Side-chain replacements in an antibody Fv against a DUF2442 protein

The starting design is an antibody Fv modelled against a DUF2442 domain-containing protein from Accumulibacter sp. All structures and outcomes here are computed predictions, not laboratory measurements.

Target sequence: MDWEVLEARVLEHGRFHVKFADGLEGTVRFAPTAYRGVFAKLRDPEMFRQLYVNGYFVTWPGELDLAPDAMHHFIKESGEWLLQ

Starting design: VH: EVQLQESGPSLVKPSQTLSLTCSVTGDLFGEEFWSWIRKFPGNKLEYMGYITPPGDAYYHPSLKSRISITRDTSKNQHYLQLSSVTTEDTATYYCANDMGTYWGEGTLVTVSA VL: DIVLTQSPATLSVTPGDSVSLSCRASQSIDDNLHWYQQKSHESPRLLIKYATTLLSGIPSRFSGSGSGTDFTLSINSVETEDFGMYFCQQLDDFPLTFGGGTKLEIK

In silico complex, binder last:
């Protein structure tokens, strides 16, 4: 699948780089208001640094998964997904 | 050890801009979200907003037209500006990290003619 | 806005008593609630994060419980240094809000 995630790396608290199986690369950046509900705990920098790739998608401990198809779509369009 | 200190004027006249600086020592600046909170007479706390490491800021909707939170990473400082103040802005102002584990000592700002 | 209602407003106790402080949210906030202590002329001090997690350096007589809308801070065997204000804060949705506080005072 085009949107399979191969690698993800934290750039700073609230921003990470991602590389997809089809060679697309880009960044994901959390908007200030994204830290709510299940993502509220990612305001903790220690928690944010624990992101990893599980199979083919980005996640954090506690199954805080990000949809790889949405991520691929926004990065393809503008180089960045501003996650809101 | 991380320490935060607020600085700025203690008395501001109505209609002026309140400007405060939070100085951070112990160098967690690049990893933390930095918040401003104020405590009104009567013990009411209001979360005013915060700034993130990429430089994006969130503001309480009731303050959005009057507030600015900015940062200077080279100085380990972040700043609050609140324009068009009234006596209702009299409060103790605190800076803190967003996790709430570090707080400044607070600074009382009185808005009075 | 999510409203946090703390009760009672004032709680008068003798050192050695055990107490429970209530914080009720106007909608479910899961476990996204912090508890702070603030003594006179001091800054707030974080006691409990995410409803139940005791911060390092906070005495074990403090504990937190609850989820959803009803939360409790418990103090087993109150000590004289525990008197002061206690605030809850929700972190589930914006704007982030605080409760009105409970004053813990000596009887």
């Amino acid at each position: 699948m085009d949107w399979e995630v191969l690698e993800a790396r934290v750039l700073e608290h609230g921003r990470f780089h991602v590389k997809f199986a089809d060679g697309l690369e880009g960044t994901v950046r959390f908007a200030p208001t994204a830290y709510r509900g299940v993502f509220a705990k990612l305001r903790d920098p220690e928690m944010f640094r624990q992101l990893y790739v599980n199979g083919y998608f980005v996640t954090w401990p506690g199954e805080l998964d990000l949809a790889p198809d949405a991520m691929h779509h926004f990065i393809k369009e503008s180089g960045e997904w501003l996650l809101q | 050890e991380v320490q935060l200190q607020e600085s700025g004027p203690s008395l501001v006249k109505p209609s002026q801009t309140l400007s405060l600086t939070c100085s951070v020592t112990g160098d967690l600046f690049g990893e933390e979200f930095w918040s401003w909170i104020r405590k009104f007479p009567g013990n009411k706390l209001e979360y005013m907003g915060y700034i993130t490491p990429p430089g994006d800021a969130y503001y309480h909707p009731s303050l959005k037209s009057r507030i600015s939170i900015t940062r200077d990473t080279s100085k380990n400082q972040h700043y609050l500006q609140l324009s068009s103040v009234t006596t209702e802005d009299t409060a103790t102002y605190y800076c803190a990290n967003d996790m709430g584990t570090y707080w400044g000592e607070g600074t009382l700002v009185t808005v009075s003619a | 806005d999510i409203v946090l209602t703390q009760s009672p407003a004032t709680l008068s106790v003798t050192p050695g008593d055990s107490v429970s402080l209530s914080c009720r949210a106007s909608q479910s906030i899961d476990d996204n609630l912090h508890w702070y202590q603030q003594k006179s002329h001091e800054s707030p001090r974080l006691l409990i994060k995410y409803a139940t997690t005791l911060l390092s350096g906070i005495p074990s007589r403090f504990s937190g419980s609850g989820s959803g809308t009803d939360f409790t801070l418990s103090i087993n065997s109150v000590e004289t240094e525990d008197f002061g204000m206690y605030f809850c804060q929700q972190l589930d949705d914006f704007p982030l809000t605080f409760g009105g506080g409970t004053k813990l005072e000596i009887k």

Numbering runs sequentially along each chain. The heavy chain's CDR-H1 and CDR-H2 lie across target Glu12, His13, Arg29 and the loop from Pro32 to Tyr35, while CDR-H3 meets Arg43 and Asp44. The light chain covers target Thr33, Arg36, Gly37, Lys41 and Arg43. Salt bridges join heavy Glu31, Asp56 and Asp98 to target Arg49, Arg29 and Arg43 respectively, and light Asp31 to target Lys41. Each step is built on the running best and compared with it.

Step 1. Heavy p.Asp98Pro with light p.Tyr50Lys is predicted to be strongly deleterious. Asp98 in CDR-H3 pairs with target Arg43, and Tyr50 in CDR-L2 rests against target Lys41. The variant cannot be placed reliably, so its contacts are unknown. Proline removes a charge partner and constrains the loop, while lysine brings like charges together; either could be responsible.

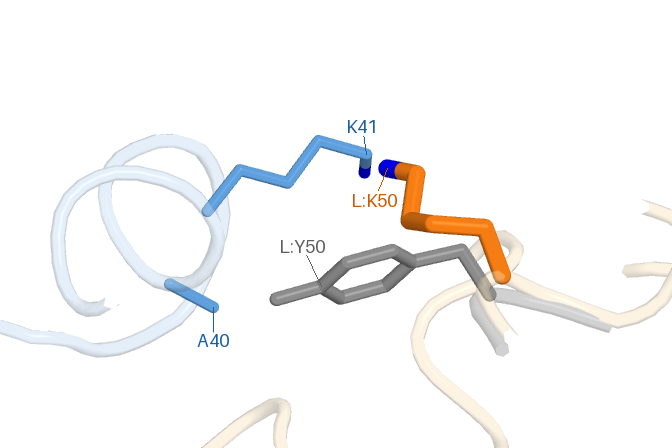
Light p.Tyr50Lys, laid onto the earlier design's pose near target Ala40 and Lys41, with the old side chain gray, the new one orange and target residues blue. Only one of the repeated predictions is pictured each time, with dashes for its possible hydrogen bonds; the text counts only contacts that most of the models share.

Step 2. Light p.Phe94Ile is predicted to be beneficial and becomes the running best. At this CDR-L3 position, isoleucine lies against target Thr33 and Arg36 just as phenylalanine does. The differences appear nearby: heavy Tyr50 gains a hydrogen bond to target Arg43, light Leu96 meets the same arginine, and heavy Tyr58 shifts from target Thr33 to Pro32. The smaller hydrophobic side chain may let its neighbours settle more closely.

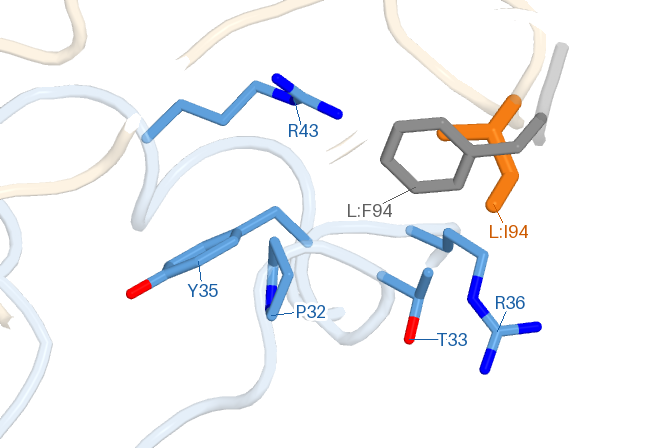
Light p.Phe94Ile with target Pro32, Thr33, Tyr35, Arg36 and Arg43.

Step 3. Heavy p.Phe33Tyr with heavy p.Asp56Glu is predicted to be advantageous, and both are carried forward. Tyr33 in CDR-H1 keeps the ring contacts with target His13 and Tyr35 and adds hydrogen bonds to the His13 backbone and to Tyr35. Glu56 in CDR-H2 preserves the salt bridge to target Arg29 and the contact with Pro32. Elsewhere, light Lys49 pairs with target Asp44, heavy Glu31 loses its bonds to target His13 and Arg49, and heavy Tyr50 loses its bond to Arg43. The new hydroxyl is a plausible contributor, although neither replacement is tested alone.

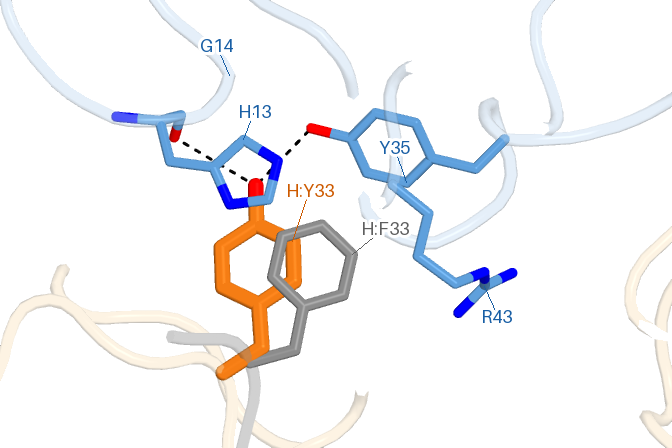
Heavy p.Phe33Tyr with target His13, Gly14, Tyr35 and Arg43.

Step 4. For light p.Leu91Phe, the predicted effect is deleterious. Leu91 in CDR-L3 only grazes target Tyr35, Ala40 and Arg43, whereas phenylalanine presses against Ala40, Lys41 and Arg43 in the helix. Some heavy-chain contacts are gained, but heavy Tyr33 loses its bond to the target His13 backbone and light Lys49 parts from target Asp44. The larger ring may fill local space at the cost of shifting the whole Fv.

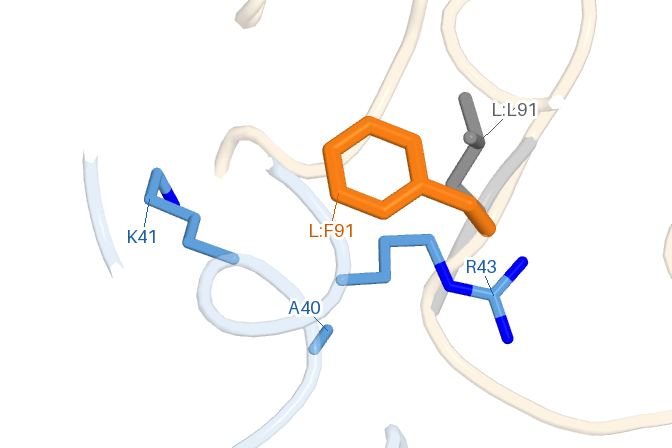
Light p.Leu91Phe with target Ala40, Lys41 and Arg43.

Step 5. Heavy p.Asp98Tyr and light p.Asp93Phe together are predicted to be severely damaging. In the running best, Asp98 lies against target Arg43 and forms a salt bridge with it, while Asp93 in CDR-L3 just brushes target Arg36. No dependable arrangement emerges for the variant. Both replacements put a bulky neutral ring where an acid faces an arginine, and the lost Arg43 pairing is the likelier, though unproven, cause.

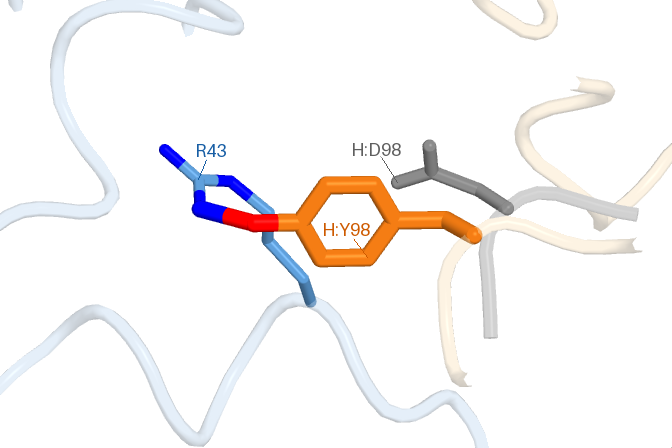
Heavy p.Asp98Tyr with target Arg43.

Step 6. Heavy p.Met99Tyr is predicted to be strongly deleterious. Methionine in CDR-H3 rests against target Asp44. Tyrosine keeps that contact and adds a hydrogen bond to it, and heavy Glu31 regains its salt bridge to target Arg49. These contacts do not explain the loss, although a rigid ring may fit here less easily than a flexible chain.

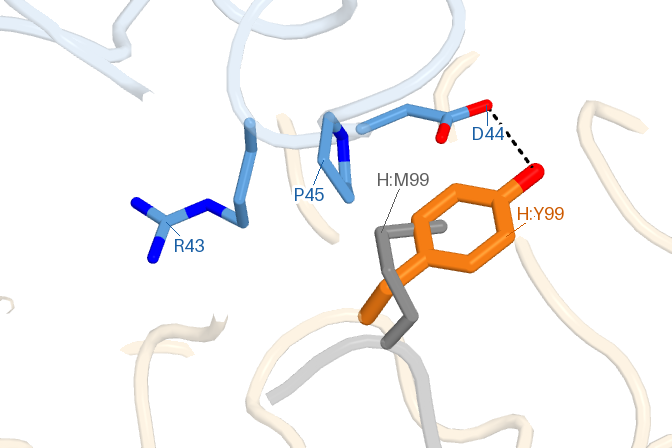
Heavy p.Met99Tyr with target Arg43, Asp44 and Pro45.

Step 7. With heavy p.Glu56Arg, the prediction is again heavily damaging. Glutamate pairs with target Arg29 and lies against Pro32, but the arginine variant has no trustworthy placement. Charge reversal would turn attraction to Arg29 into repulsion. Since this replacement is made alone, it is direct evidence against arginine here.

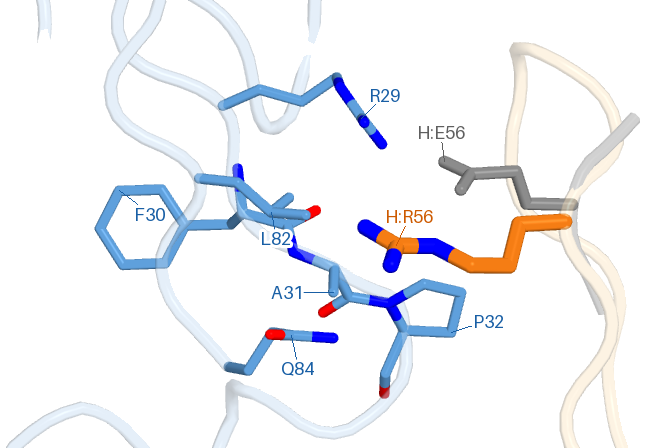
Heavy p.Glu56Arg, laid onto the earlier design's pose near target Arg29, Phe30, Ala31 and Pro32.

Step 8. Heavy p.Ala57Ile is predicted to be deleterious by a large margin. Both side chains make only glancing contact with target Pro32, so the effect is probably indirect. Heavy Pro53 and Pro54 gain contact with target His13 and Glu12, while heavy Tyr33 moves against target Arg43 and loses its hydrogen bonds to the His13 backbone and Tyr35. A branched residue may reshape CDR-H2 and disturb the adjoining loop.

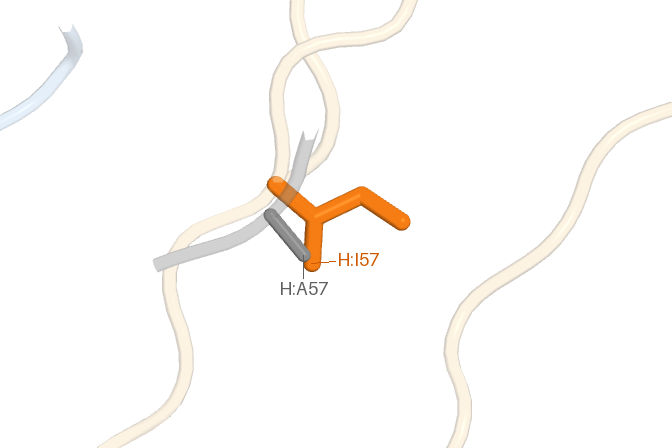
Heavy p.Ala57Ile, with no target residue close enough to be drawn.

Step 9. Light p.Tyr50Arg is predicted to be neutral, leaving the running best unchanged. Arginine keeps tyrosine's contact with target Lys41 and also reaches Met47. However, Lys41 loses its salt bridge to light Asp31 and its hydrogen bond to light Asn32. The added contact may offset those losses, or the polar bonds may contribute little. A positive charge is evidently acceptable here, which makes the light-chain lysine a less convincing suspect in step 1.

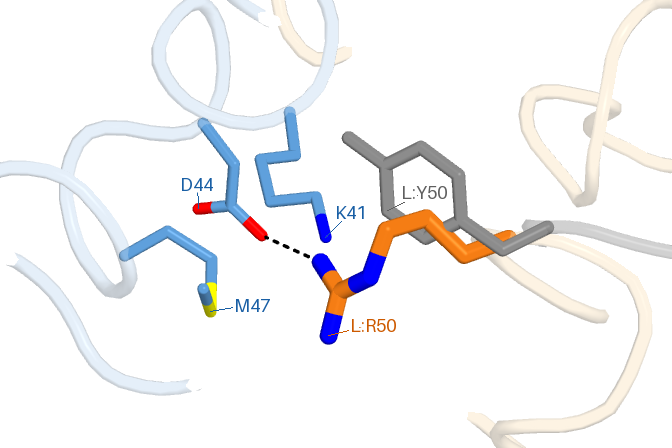
Light p.Tyr50Arg with target Lys41, Asp44 and Met47.

Step 10. Combining heavy p.Tyr33His with heavy p.Glu56Met is predicted to be highly damaging. Histidine stays against target His13 and Tyr35 but lacks tyrosine's hydrogen bonds. Methionine still touches target Pro32 but cannot form the Arg29 salt bridge. Heavy Glu31 recovers its bonds to target His13 and Arg49, without rescuing the design. Both positions keep their packing and lose their polar partners, which suggests that shape alone is insufficient.

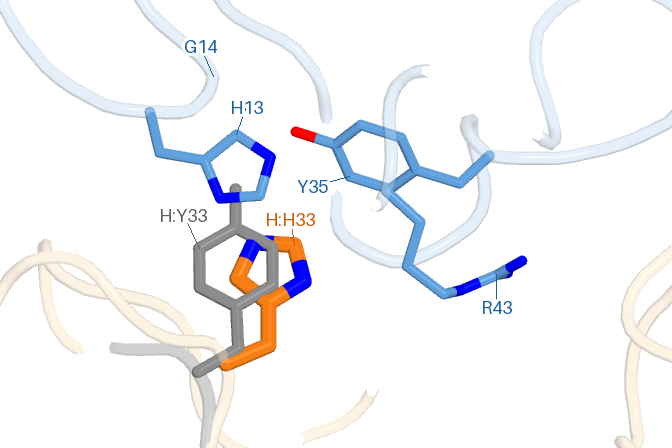
Heavy p.Tyr33His with target His13, Gly14, Tyr35 and Arg43.

Step 11. Heavy p.Asp98Trp with light p.Asp92Leu is predicted to be strongly deleterious. Tryptophan removes the acid that pairs with target Arg43. Asp92 in CDR-L3 bonds to target Gly37 backbone to backbone, which leucine could in principle preserve, but the variant's position is too uncertain to tell. Every replacement of Asp98 so far gives this kind of result, always alongside another change.

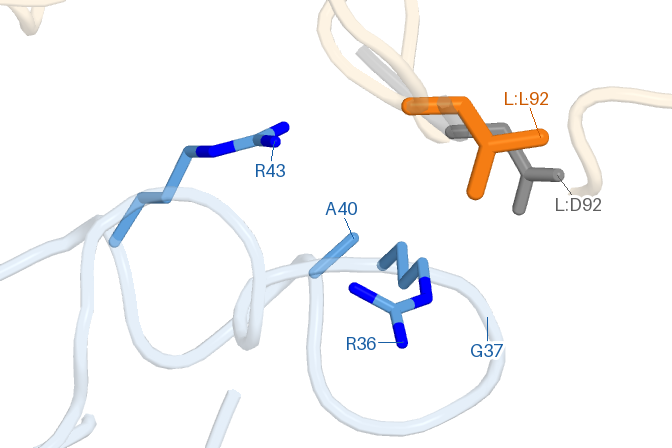
Light p.Asp92Leu with target Arg36, Gly37, Ala40 and Arg43.

Step 12. Heavy p.Tyr33Asn with heavy p.Pro53Val is predicted to be beneficial, giving a new running best. Asparagine gives up the ring contacts and the bond to target Tyr35, but hydrogen-bonds to His13. In CDR-H2, Pro53 only skims target Glu12, whereas valine lies against both Glu12 and His13. Heavy Thr52 now meets target Pro32 and heavy Met99 meets Arg43, while light Lys49 loses its pairing with Asp44. The replacements may be complementary, with valine taking over packing against His13, but their contributions cannot be separated.

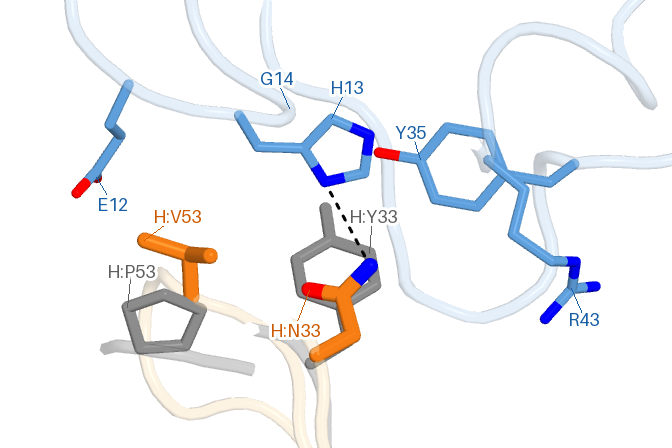
Heavy p.Tyr33Asn and p.Pro53Val with target Glu12, His13, Gly14, Tyr35 and Arg43.

Step 13. The pair heavy p.Asn33Ser and heavy p.Tyr50Lys is predicted to be severely damaging. Asn33 bonds to target His13, and Tyr50 in CDR-H2 both covers target Pro32 and bonds to its backbone. The variant finds no reliable orientation. Serine may be too short to reach His13, while lysine gives up the favourable stacking of a ring on proline and adds positive charge near target Arg43.

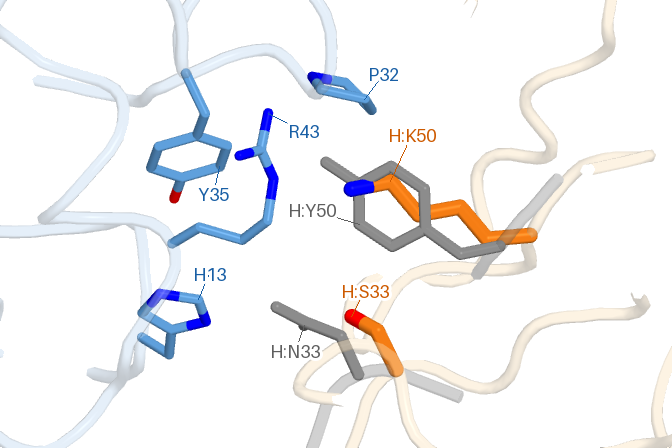
Heavy p.Tyr50Lys and p.Asn33Ser with target His13, Pro32, Tyr35 and Arg43.

Step 14. Heavy p.Thr52Leu with light p.Asp93Gly is predicted to be very deleterious. Leucine extends threonine's contact with target Pro32 to Tyr35, and light position 93 remains only marginally in touch with target Arg36. Heavy Asn33 and Tyr50 gain contacts with target Arg43, while heavy Met99 loses it and heavy Val53 leaves target Glu12. Crowding in CDR-H2 or a looser CDR-L3 could be responsible, but these mixed changes do not explain so large a loss.

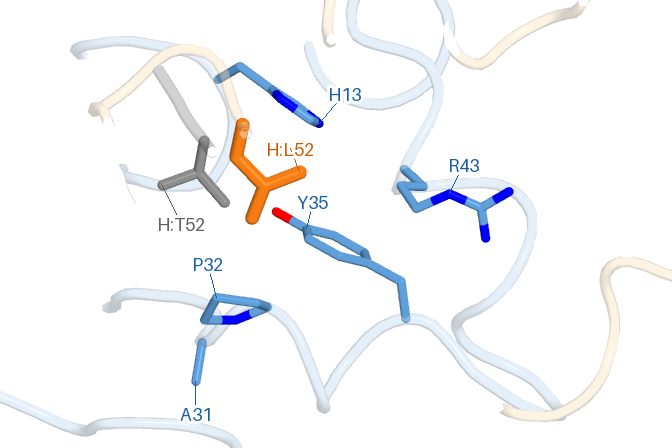
Heavy p.Thr52Leu with target His13, Ala31, Pro32, Tyr35 and Arg43.

Step 15. A damaging effect is predicted for heavy p.Asn33Gly with heavy p.Glu56Ser. Glycine loses the bond to target His13 and makes no consistent contact, while serine keeps target Pro32 but gives up the Arg29 salt bridge. Heavy Asp98 and Met99 also lose interactions with target Arg43. New contacts, from heavy Glu32 to target Pro45 and light Asp93 to target Arg36, apparently fail to compensate.

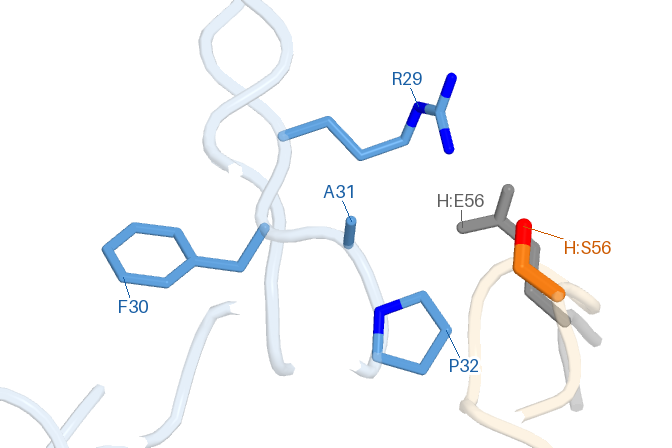
Heavy p.Glu56Ser with target Arg29, Phe30, Ala31 and Pro32.

Step 16. Light p.Asp31Ala with light p.Asp93Ser is predicted to be deleterious. Alanine in CDR-L1 drops the salt bridge to target Lys41, and light Asn32 also loses its bond to that lysine. Ser93, like aspartate, scarcely reaches target Arg36. Light Lys49 gains salt bridges to target Asp44 and Glu46, but heavy Val53 and Met99 withdraw from target His13 and Arg43. Because step 9 tolerates losing the same Lys41 bonds, the heavy-chain changes or the reduced negative charge may matter more.

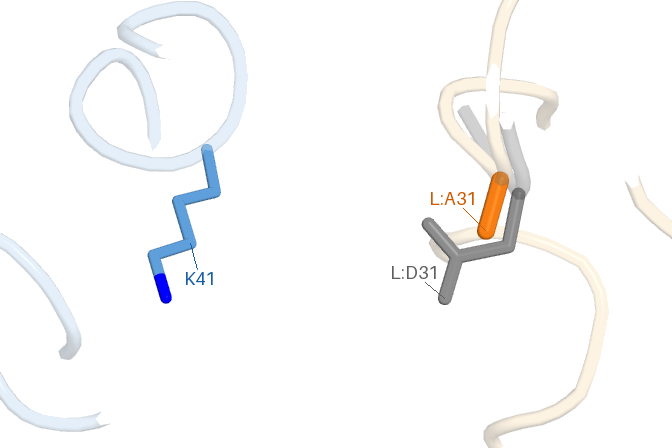
Light p.Asp31Ala with target Lys41.

Step 17. Heavy p.Glu32Trp with light p.Asn32Pro is predicted to be tolerated, with no clear gain, and is not carried forward. Glutamate in CDR-H1 only brushes target Pro45, whereas tryptophan lies against Asp44 and Pro45. Proline exchanges asparagine's hydrogen bond to target Lys41 for contact with Ala40. Heavy Tyr50 gains a hydrogen bond to target Arg43, while the bonds from heavy Asn33 to target His13 and light Asp31 to target Lys41 disappear. The gains seem roughly to balance the losses.

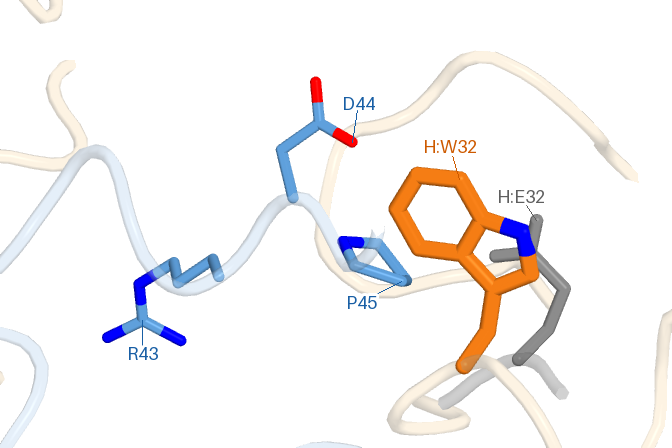
Heavy p.Glu32Trp with target Arg43, Asp44 and Pro45.

The best design overall comes from step 12. Relative to the start, it carries heavy p.Phe33Asn, p.Pro53Val and p.Asp56Glu, and light p.Phe94Ile. It is predicted to be far better than the starting design, and its interface is modelled with confidence.

Final design: VH: EVQLQESGPSLVKPSQTLSLTCSVTGDLFGEENWSWIRKFPGNKLEYMGYITVPGEAYYHPSLKSRISITRDTSKNQHYLQLSSVTTEDTATYYCANDMGTYWGEGTLVTVSA VL: DIVLTQSPATLSVTPGDSVSLSCRASQSIDDNLHWYQQKSHESPRLLIKYATTLLSGIPSRFSGSGSGTDFTLSINSVETEDFGMYFCQQLDDIPLTFGGGTKLEIK

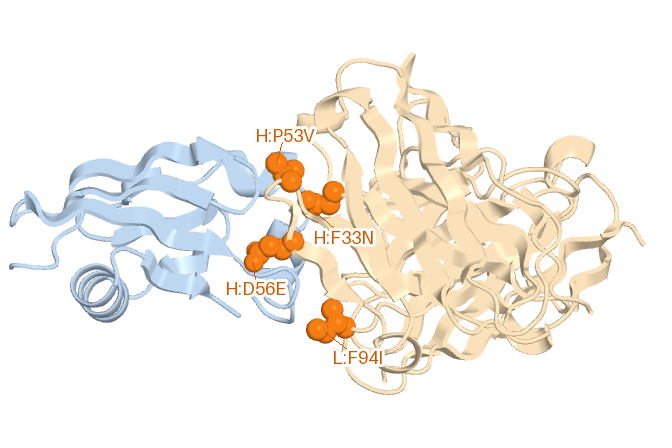
The whole final complex, with the target pale blue, the binder pale orange and side chains that differ from the start as orange spheres.

Against this target, the predictions favour acids facing the arginines: aspartate at heavy 98 for target Arg43, and an acid at heavy 56 for target Arg29. The evidence for Asp98 comes only from paired replacements. Around target Glu12 and His13, they favour a hydrogen-bonding residue at heavy 33, with asparagine alongside valine at heavy 53 the best combination tried. Heavy Tyr50 and Thr52 cover target Pro32, flexible heavy Met99 spans Arg43 and Asp44, and the light Asp92 backbone bonds to Gly37. Isoleucine is preferred to phenylalanine at light 94, against target Thr33 and Arg36. The edge around target Lys41 is more forgiving, although light Asp31 is a sensible residue to keep.

The predictions argue against arginine at heavy 56, against removing the acid at heavy 98, and against the bulkier residues tried at heavy 57, heavy 99 and light 91. Extra local contact is not enough to make a replacement favourable, so each should be judged by how the whole interface responds.